# Fitting a nanobody to a DUF1330 domain-containing protein

This site asks a binder to cover nonpolar helix and strand surfaces, including alanine, methionine and proline, while accommodating the charged and amide side chains among them. The target is a DUF1330 domain-containing protein from Alphaproteobacteria, and the binder is a nanobody (VHH).

Target sequence: MSVNLENHVALEKLMACYGDGSDGTAPTPEVWAHIFERDDTAPLTLINFFKLRDIAAYPAPKDAPAPALSGQEAFNRYAAVSMPTMQSVGGRFLHMGPFEGMFCGSKEAWDLIVVGAYPNTKALISLVSNEDYISAYKHRRAACEKQKVYLSGLIS

Starting nanobody: DVQLVESGGGLVQAGGSLRLSCAASGFTSRNDVMYWGRQAPGKGREWVSGIDGGGDITAYASSVKGRFTISRDNAKNTLYLQMNNLKPEDTALYYCVKFDFFSALSRSSSGPFIYWGQGTQVTVSS

Predicted starting complex, target first:
Amino acid sequence: MSVNLENHVALEKLMACYGDGSDGTAPTPEVWAHIFERDDTAPLTLINFFKLRDIAAYPAPKDAPAPALSGQEAFNRYAAVSMPTMQSVGGRFLHMGPFEGMFCGSKEAWDLIVVGAYPNTKALISLVSNEDYISAYKHRRAACEKQKVYLSGLIS
Amino acid sequence: DVQLVESGGGLVQAGGSLRLSCAASGFTSRNDVMYWGRQAPGKGREWVSGIDGGGDITAYASSVKGRFTISRDNAKNTLYLQMNNLKPEDTALYYCVKFDFFSALSRSSSGPFIYWGQGTQVTVSS
Repeated sequence: MSVNLENHVALEKLMACYGDGSDGTAPTPEVWAHIFERDDTAPLTLINFFKLRDIAAYPAPKDAPAPALSGQEAFNRYAAVSMPTMQSVGGRFLHMGPFEGMFCGSKEAWDLIVVGAYPNTKALISLVSNEDYISAYKHRRAACEKQKVYLSGLIS
Repeated sequence: DVQLVESGGGLVQAGGSLRLSCAASGFTSRNDVMYWGRQAPGKGREWVSGIDGGGDITAYASSVKGRFTISRDNAKNTLYLQMNNLKPEDTALYYCVKFDFFSALSRSSSGPFIYWGQGTQVTVSS
């Protein structure tokens, strides 16, 4: 999937920072390609479901704080960076709240639901390309046992 | 009952400094994420700086990085923003925000997930 040279280079950089998404912690190459092919002026929404670990798990030992953090403490480290960064790119939080169970459908178990709105695709790309955000993403990975993130259009 | 009260705002000439404080009451804040935000006249709210519960991780909007320093004193339940080399574009109502992730995750909490202060005005004259 190659749209143009700039998008190919950007995709390669994002893949290097976040991986290929096979572990469910980041977008796959196909999802990144979709985002780059999207109308870059169209608003979008990410609907995040997080399940936190009791004890944060950092893949690289050099990244692991001592003493060990809870999943909540690690998520807080990510949030301390991601919240200012999201605002700086024009993002807004539409919802933040605890998961209270399924209203209907197959059973799922989560801890936290976060809904973020972006004025356009450029805002999302600016967020995930921000160096502070990239550096802090390890804390989100360490905090989360699993995550599920939906990409949706925003009704205007 | 959680309350956030900002202070330390005022009128200052460009290049000057101010130190904002946010006193938190009615809760323990050791593990809560806290933020400074601001709202300039005619503009939406802008997040300025964040700090994790332990004070180990800080972050800044690019417009203030290098000039502003966030800190917290968990023994006093107080959040600070040291603002140096102030510019006219820093003129805004500054407010603190607290996220109560423990309430969200415990399900025993009845309080709101996000708490906002009323704000303190900072005006930077040229």

All structures and binding outcomes here are computed, and none has been tested experimentally. Numbering runs sequentially along each chain rather than following an antibody scheme. Each mutant is made from and compared with the current lead, initially the starting nanobody.

## p.Ile51Leu

What does p.Ile51Leu do to affinity for the target?

Result: It sharply reduces predicted affinity and is dropped.

Ile51, in CDR2, only grazes target Ala80, yet with leucine the complex cannot be modelled reliably. So slight a contact does not explain the loss. Moving the side chain's branch point may disturb the nanobody's own packing.

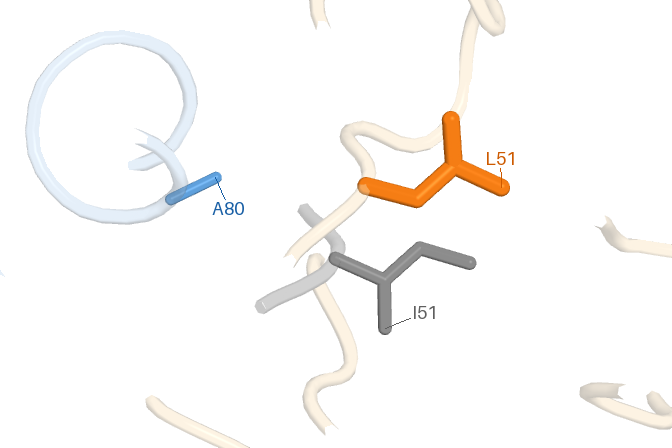
Close-up of p.Ile51Leu near target Ala80, with the old side chain gray, the new one orange and target residues blue. Only one of the repeated predictions is pictured each time, with dashes for its possible hydrogen bonds; the description keeps to bonds found in a majority of the models.

## p.Ile51Val

What is the expected binding outcome of p.Ile51Val?

Result: Binding is probably about unchanged, so Ile51 stays.

Valine brushes target Ala80 just as isoleucine does. Both branch at the beta carbon, next to the backbone, whereas leucine branches farther out, which suggests that shape matters here.

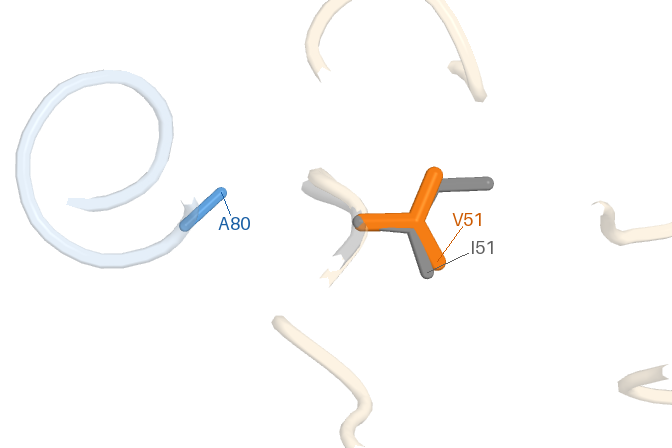
Close-up of p.Ile51Val with target Ala80.

## p.Ile57Arg

Does p.Ile57Arg compromise recognition of the target?

Result: Yes, predicted recognition suffers badly, and the current lead stands.

Ile57, in CDR2, rests against target Arg77, and the mutant finds no dependable binding position. A long, positive side chain probably suits this spot poorly, crowding and repelling the target's arginine.

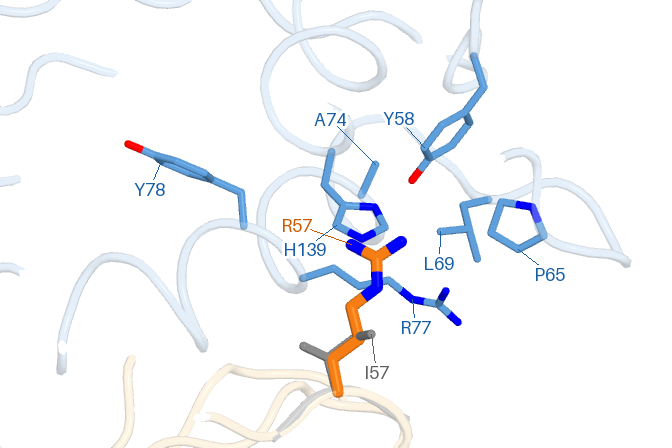
The p.Ile57Arg mutant laid onto the earlier pose, with target residues including Ala74, Arg77, Tyr78 and His139.

## p.Gly50Lys/p.Leu105Phe

Does p.Gly50Lys/p.Leu105Phe favour binding or disfavour it?

Result: The pair strongly disfavours predicted binding and is not kept.

Gly50, in CDR2, lightly touches target Ala80 and Pro84, while Leu105, in CDR3, lies against target Leu52, Gln72 and Asp111. The double mutant cannot be placed with confidence, and this result alone cannot separate the two substitutions.

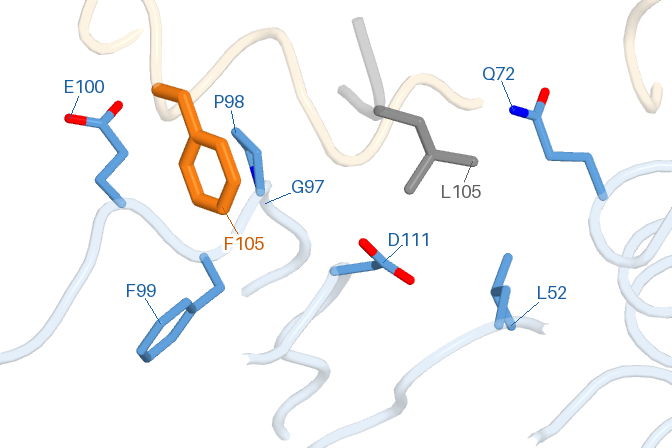
The p.Leu105Phe substitution laid onto the earlier pose, with target residues including Leu52, Gln72 and Asp111.

## p.Leu105Phe

What does p.Leu105Phe alone do to affinity?

Result: It leaves predicted affinity about the same, so Leu105 stays.

Phenylalanine keeps target Leu52 and Gln72 and trades Asp111 for Phe75 and Leu112. Other contacts rearrange: binder Tyr35, for example, switches its hydrogen bond from target Ala79 to Gln87. Since the ring is tolerated, the double mutant's loss probably comes from Lys50, alone or in combination.

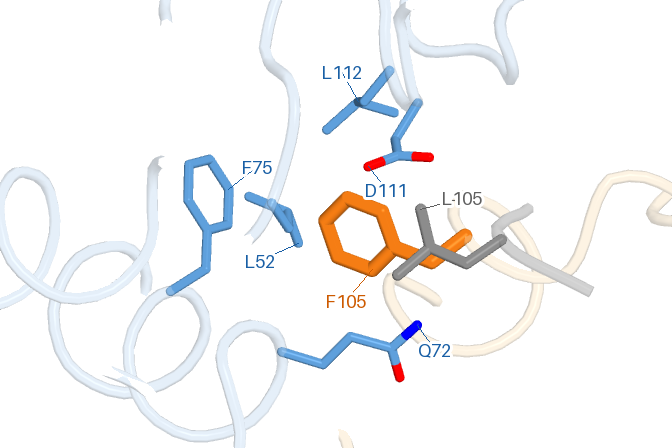
Close-up of p.Leu105Phe with target Leu52, Gln72, Phe75, Asp111 and Leu112.

## p.Gly50Val

What binding outcome is expected from p.Gly50Val?

Result: Binding is predicted to diminish, and Gly50 stays.

Valine only skims target Ala80 and Val81, and the nanobody shifts. New packing appears elsewhere, but hydrogen bonds are lost between binder Asn31 and target Asn76, and between binder Tyr35 and target Ala79. Position 50 seems to have little room for a larger residue, which would also fit the lysine result.

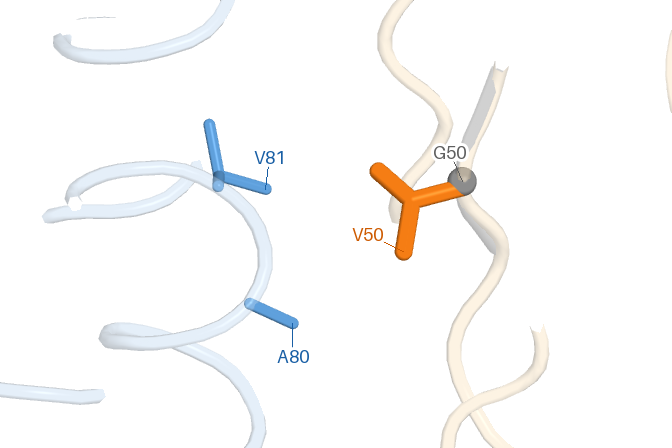
Close-up of p.Gly50Val with target Ala80 and Val81, the old binder laid onto the new pose.

## p.Tyr35Arg/p.Phe99Tyr

Does p.Tyr35Arg/p.Phe99Tyr compromise recognition?

Result: Yes, modelled recognition is severely compromised, and neither substitution is kept.

Tyr35, in CDR1, hydrogen-bonds to the backbone of target Ala79 and covers Ala80, Met83 and Pro84. Binder Phe99, in CDR3, meets target Met96. The mutant yields no reliable complex. Both substitutions add polarity against nonpolar surface, a plausible cost, but their separate shares are unknown.

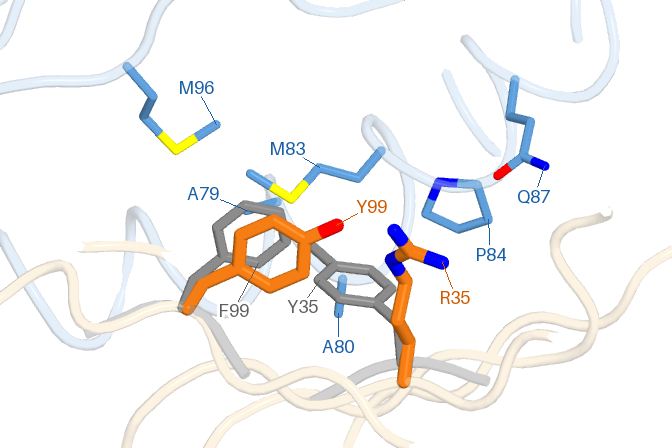
Close-up of p.Tyr35Arg/p.Phe99Tyr with target Ala79, Ala80, Met83, Pro84, Gln87 and Met96.

## p.Asp56Gly

Does p.Asp56Gly favour binding or disfavour it?

Result: It disfavours computed binding, so Asp56 stays.

Asp56, in CDR2, forms a salt bridge with target Arg77, whereas glycine makes no lasting contact. Losing the charge pair is the likely cost, and glycine may also loosen the loop.

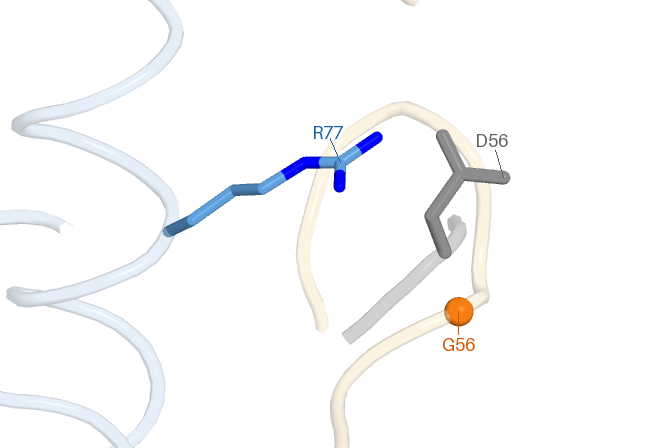
Close-up of p.Asp56Gly with target Arg77.

## p.Phe99Met

How does p.Phe99Met affect affinity?

Result: It raises predicted affinity, and this mutant becomes the current lead.

Binder Phe99 contacts target Met96, while methionine reaches both Met96 and Met83. Its flexible, nonpolar chain probably fits between the target's helix and strand better than a rigid ring does.

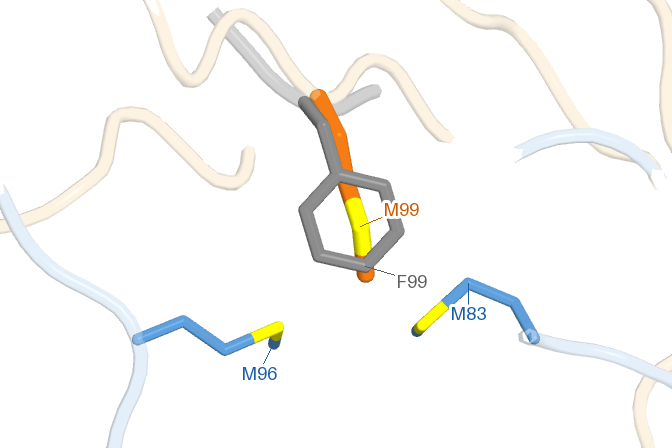
Close-up of p.Phe99Met with target Met83 and Met96.

## p.Gly111Val

What is the expected binding outcome of p.Gly111Val?

Result: Binding is probably much the same, and the substitution is not carried forward.

Neither glycine nor valine at this CDR3 position touches the target consistently, so the added nonpolar surface apparently has nothing to work on.

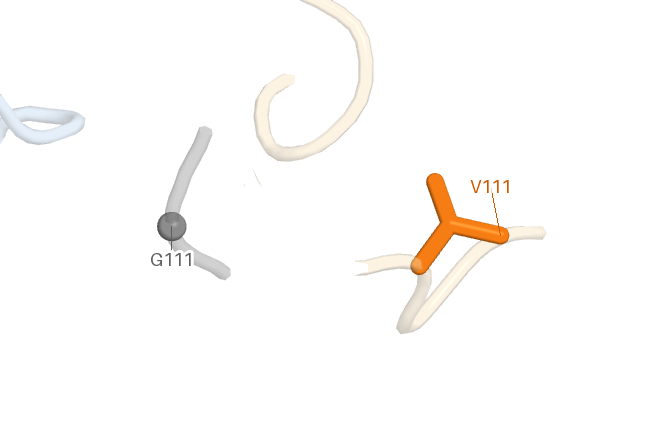
Close-up of p.Gly111Val, the old binder laid onto the new pose, with no target residue near enough to draw.

## p.Ser109Asp

Does p.Ser109Asp compromise recognition?

Result: No, predicted recognition is essentially unaffected, and the current lead stands.

This CDR3 position has no stable target partner before or after it gains a charge. Binder Tyr35 loses contact with target Pro84, at no evident cost.

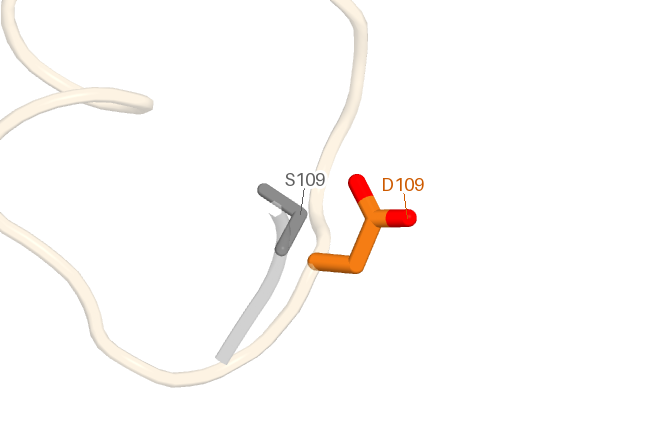
Close-up of p.Ser109Asp, with no target residue near enough to draw.

## p.Tyr35Trp

Is binding favoured or disfavoured by p.Tyr35Trp?

Result: Predicted binding is strongly disfavoured, so Tyr35 stays.

Tryptophan still covers target Met83 and Pro84 and adds Ala80, but the hydrogen bond to the backbone of target Ala79 disappears. A larger ring apparently cannot replace tyrosine's fit and well-placed hydroxyl, both of which the earlier arginine also lacks.

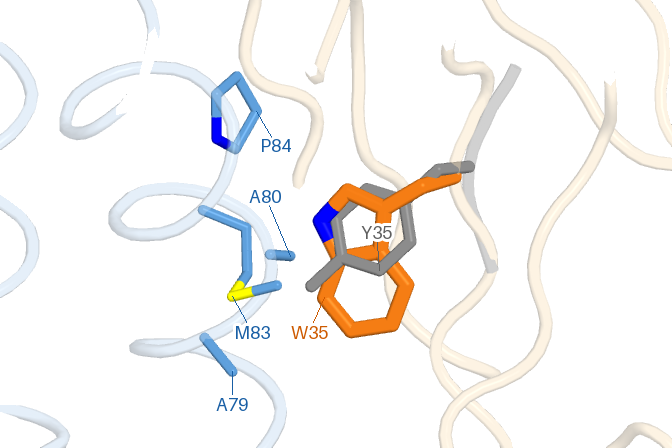
Close-up of p.Tyr35Trp with target Ala79, Ala80, Met83 and Pro84.

## p.Ile57Leu

What does p.Ile57Leu do to affinity?

Result: It reduces predicted affinity and is dropped.

Leucine keeps the contact with target Arg77 and adds Val81, but binder Asp56 no longer nestles against that arginine. The different branching may unsettle the arrangement around target Arg77 by more than the new contact repays.

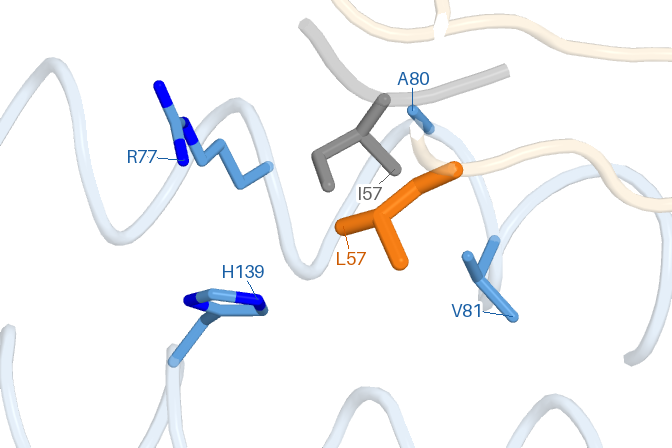
Close-up of p.Ile57Leu with target Arg77, Ala80, Val81 and His139.

## p.Ile57Val/p.Leu105Ile

What binding outcome is expected from p.Ile57Val/p.Leu105Ile?

Result: Binding is predicted to improve, and both substitutions join Met99 in the current lead.

Position 57 lies against target Arg77 before and after. Leu105, which by now packs only against target Asp111, passes that contact to isoleucine. These unchanged partners do not explain the gain, and neither substitution can take the credit alone. Valine does preserve the beta branching that leucine and arginine lack at position 57.

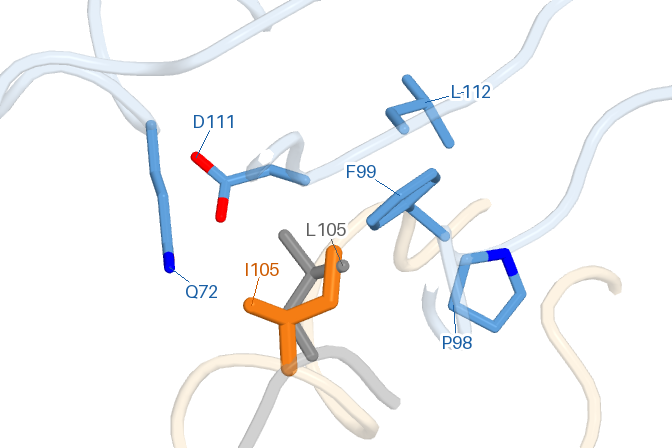
Close-up of p.Leu105Ile with target Gln72, Pro98, Phe99, Asp111 and Leu112.

## p.Asp32Asn

Does p.Asp32Asn compromise recognition?

Result: No, computed recognition is about the same, and Asp32 stays.

In the current lead, this CDR1 residue makes a backbone hydrogen bond to target Asn76, which the asparagine merely brushes. Neither that bond nor the negative charge appears essential.

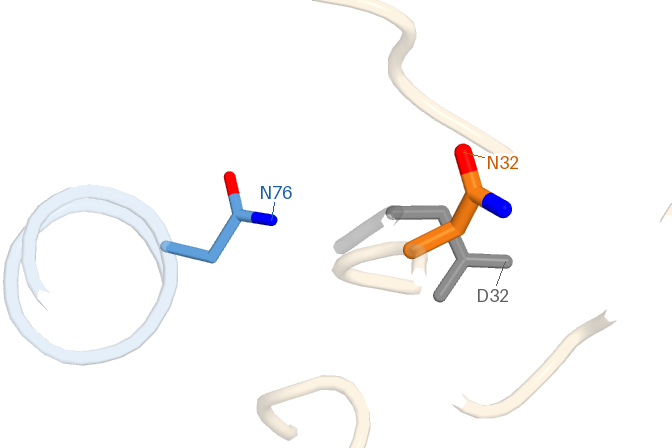
Close-up of p.Asp32Asn with target Asn76.

## p.Ala104Asn

Does p.Ala104Asn favour binding or disfavour it?

Result: It favours predicted binding and enters the current lead.

Ala104, in CDR3, has no persistent target contact at this stage. Asparagine settles against target Pro98 and hydrogen-bonds to the backbone of target Phe99. Its short amide side chain probably helps anchor CDR3 where the target's strand gives way to a loop.

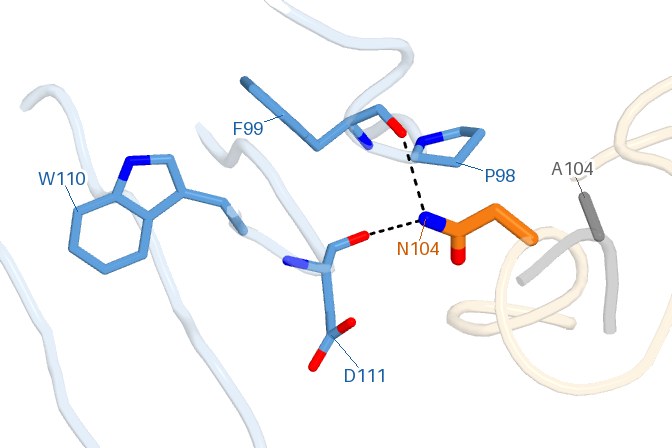
Close-up of p.Ala104Asn with target Pro98, Phe99, Trp110 and Asp111.

## p.Met99Asp

How does p.Met99Asp affect affinity?

Result: It greatly reduces predicted affinity, so Met99 stays.

Methionine spans target Met83 and Met96, whereas aspartate scarcely reaches Met83. Binder Phe101 also loses target Phe75 and Ala79, and binder Ser62 loses its hydrogen bond to target Ser88. New contacts with target Asn76, Pro84 and Gln87 do not compensate. A short, charged group probably gives up water here and gets little packing in return.

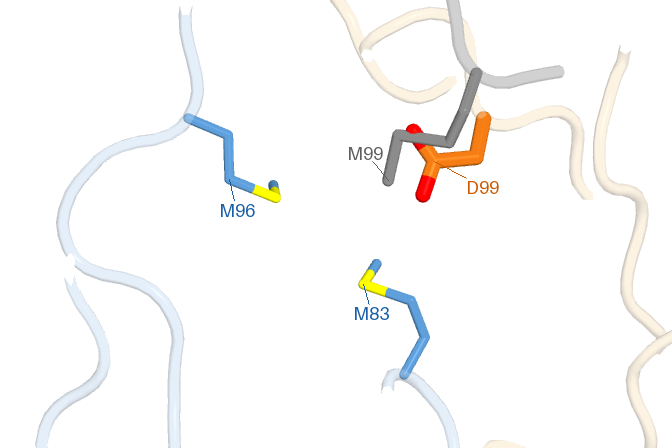
Close-up of p.Met99Asp with target Met83 and Met96.

## The design carrying p.Ile57Val/p.Phe99Met/p.Ala104Asn/p.Leu105Ile

The best design overall carries these four substitutions. Its predicted binding is far better than the starting nanobody's, and its interface is modelled with confidence.

Final sequence: DVQLVESGGGLVQAGGSLRLSCAASGFTSRNDVMYWGRQAPGKGREWVSGIDGGGDVTAYASSVKGRFTISRDNAKNTLYLQMNNLKPEDTALYYCVKMDFFSNISRSSSGPFIYWGQGTQVTVSS

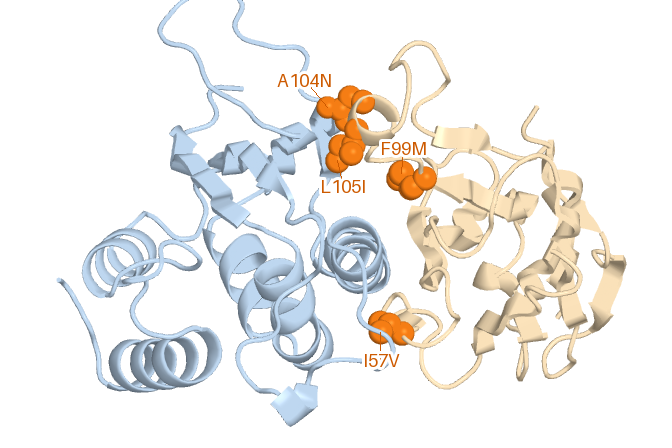
The whole final complex, with the target pale blue, the binder pale orange and the side chains that differ from the start as orange spheres.

## What this target wants from a binder

The predictions favour a closely fitted nonpolar centre. Binder position 35 does best with tyrosine, which covers target Ala80, Met83 and Pro84 while bonding to the Ala79 backbone. Binder position 99 does best with methionine, which bridges target Met83 and Met96. The binder's Phe101, Phe102 and Phe113 extend the packing around target Leu112, and its Trp47 meets target Met83 and Gln87, although no mutant tests these residues.

Around target Arg77, the predictions favour negative charge beside a compact, beta-branched residue: binder Asp52 and Asp56 form salt bridges, and Val57 packs alongside. Val57 and Ile105 are supported only as a pair. At binder position 104, asparagine is preferred to alanine and adds a hydrogen bond to the target backbone.

On the binder, the predictions argue against bulk at position 50, leucine at 51 or 57, arginine at 57, glycine at 56, tryptophan at 35 and aspartate at 99. The substitutions tried at 109 and 111, which lack lasting target contacts, offer no predicted gain.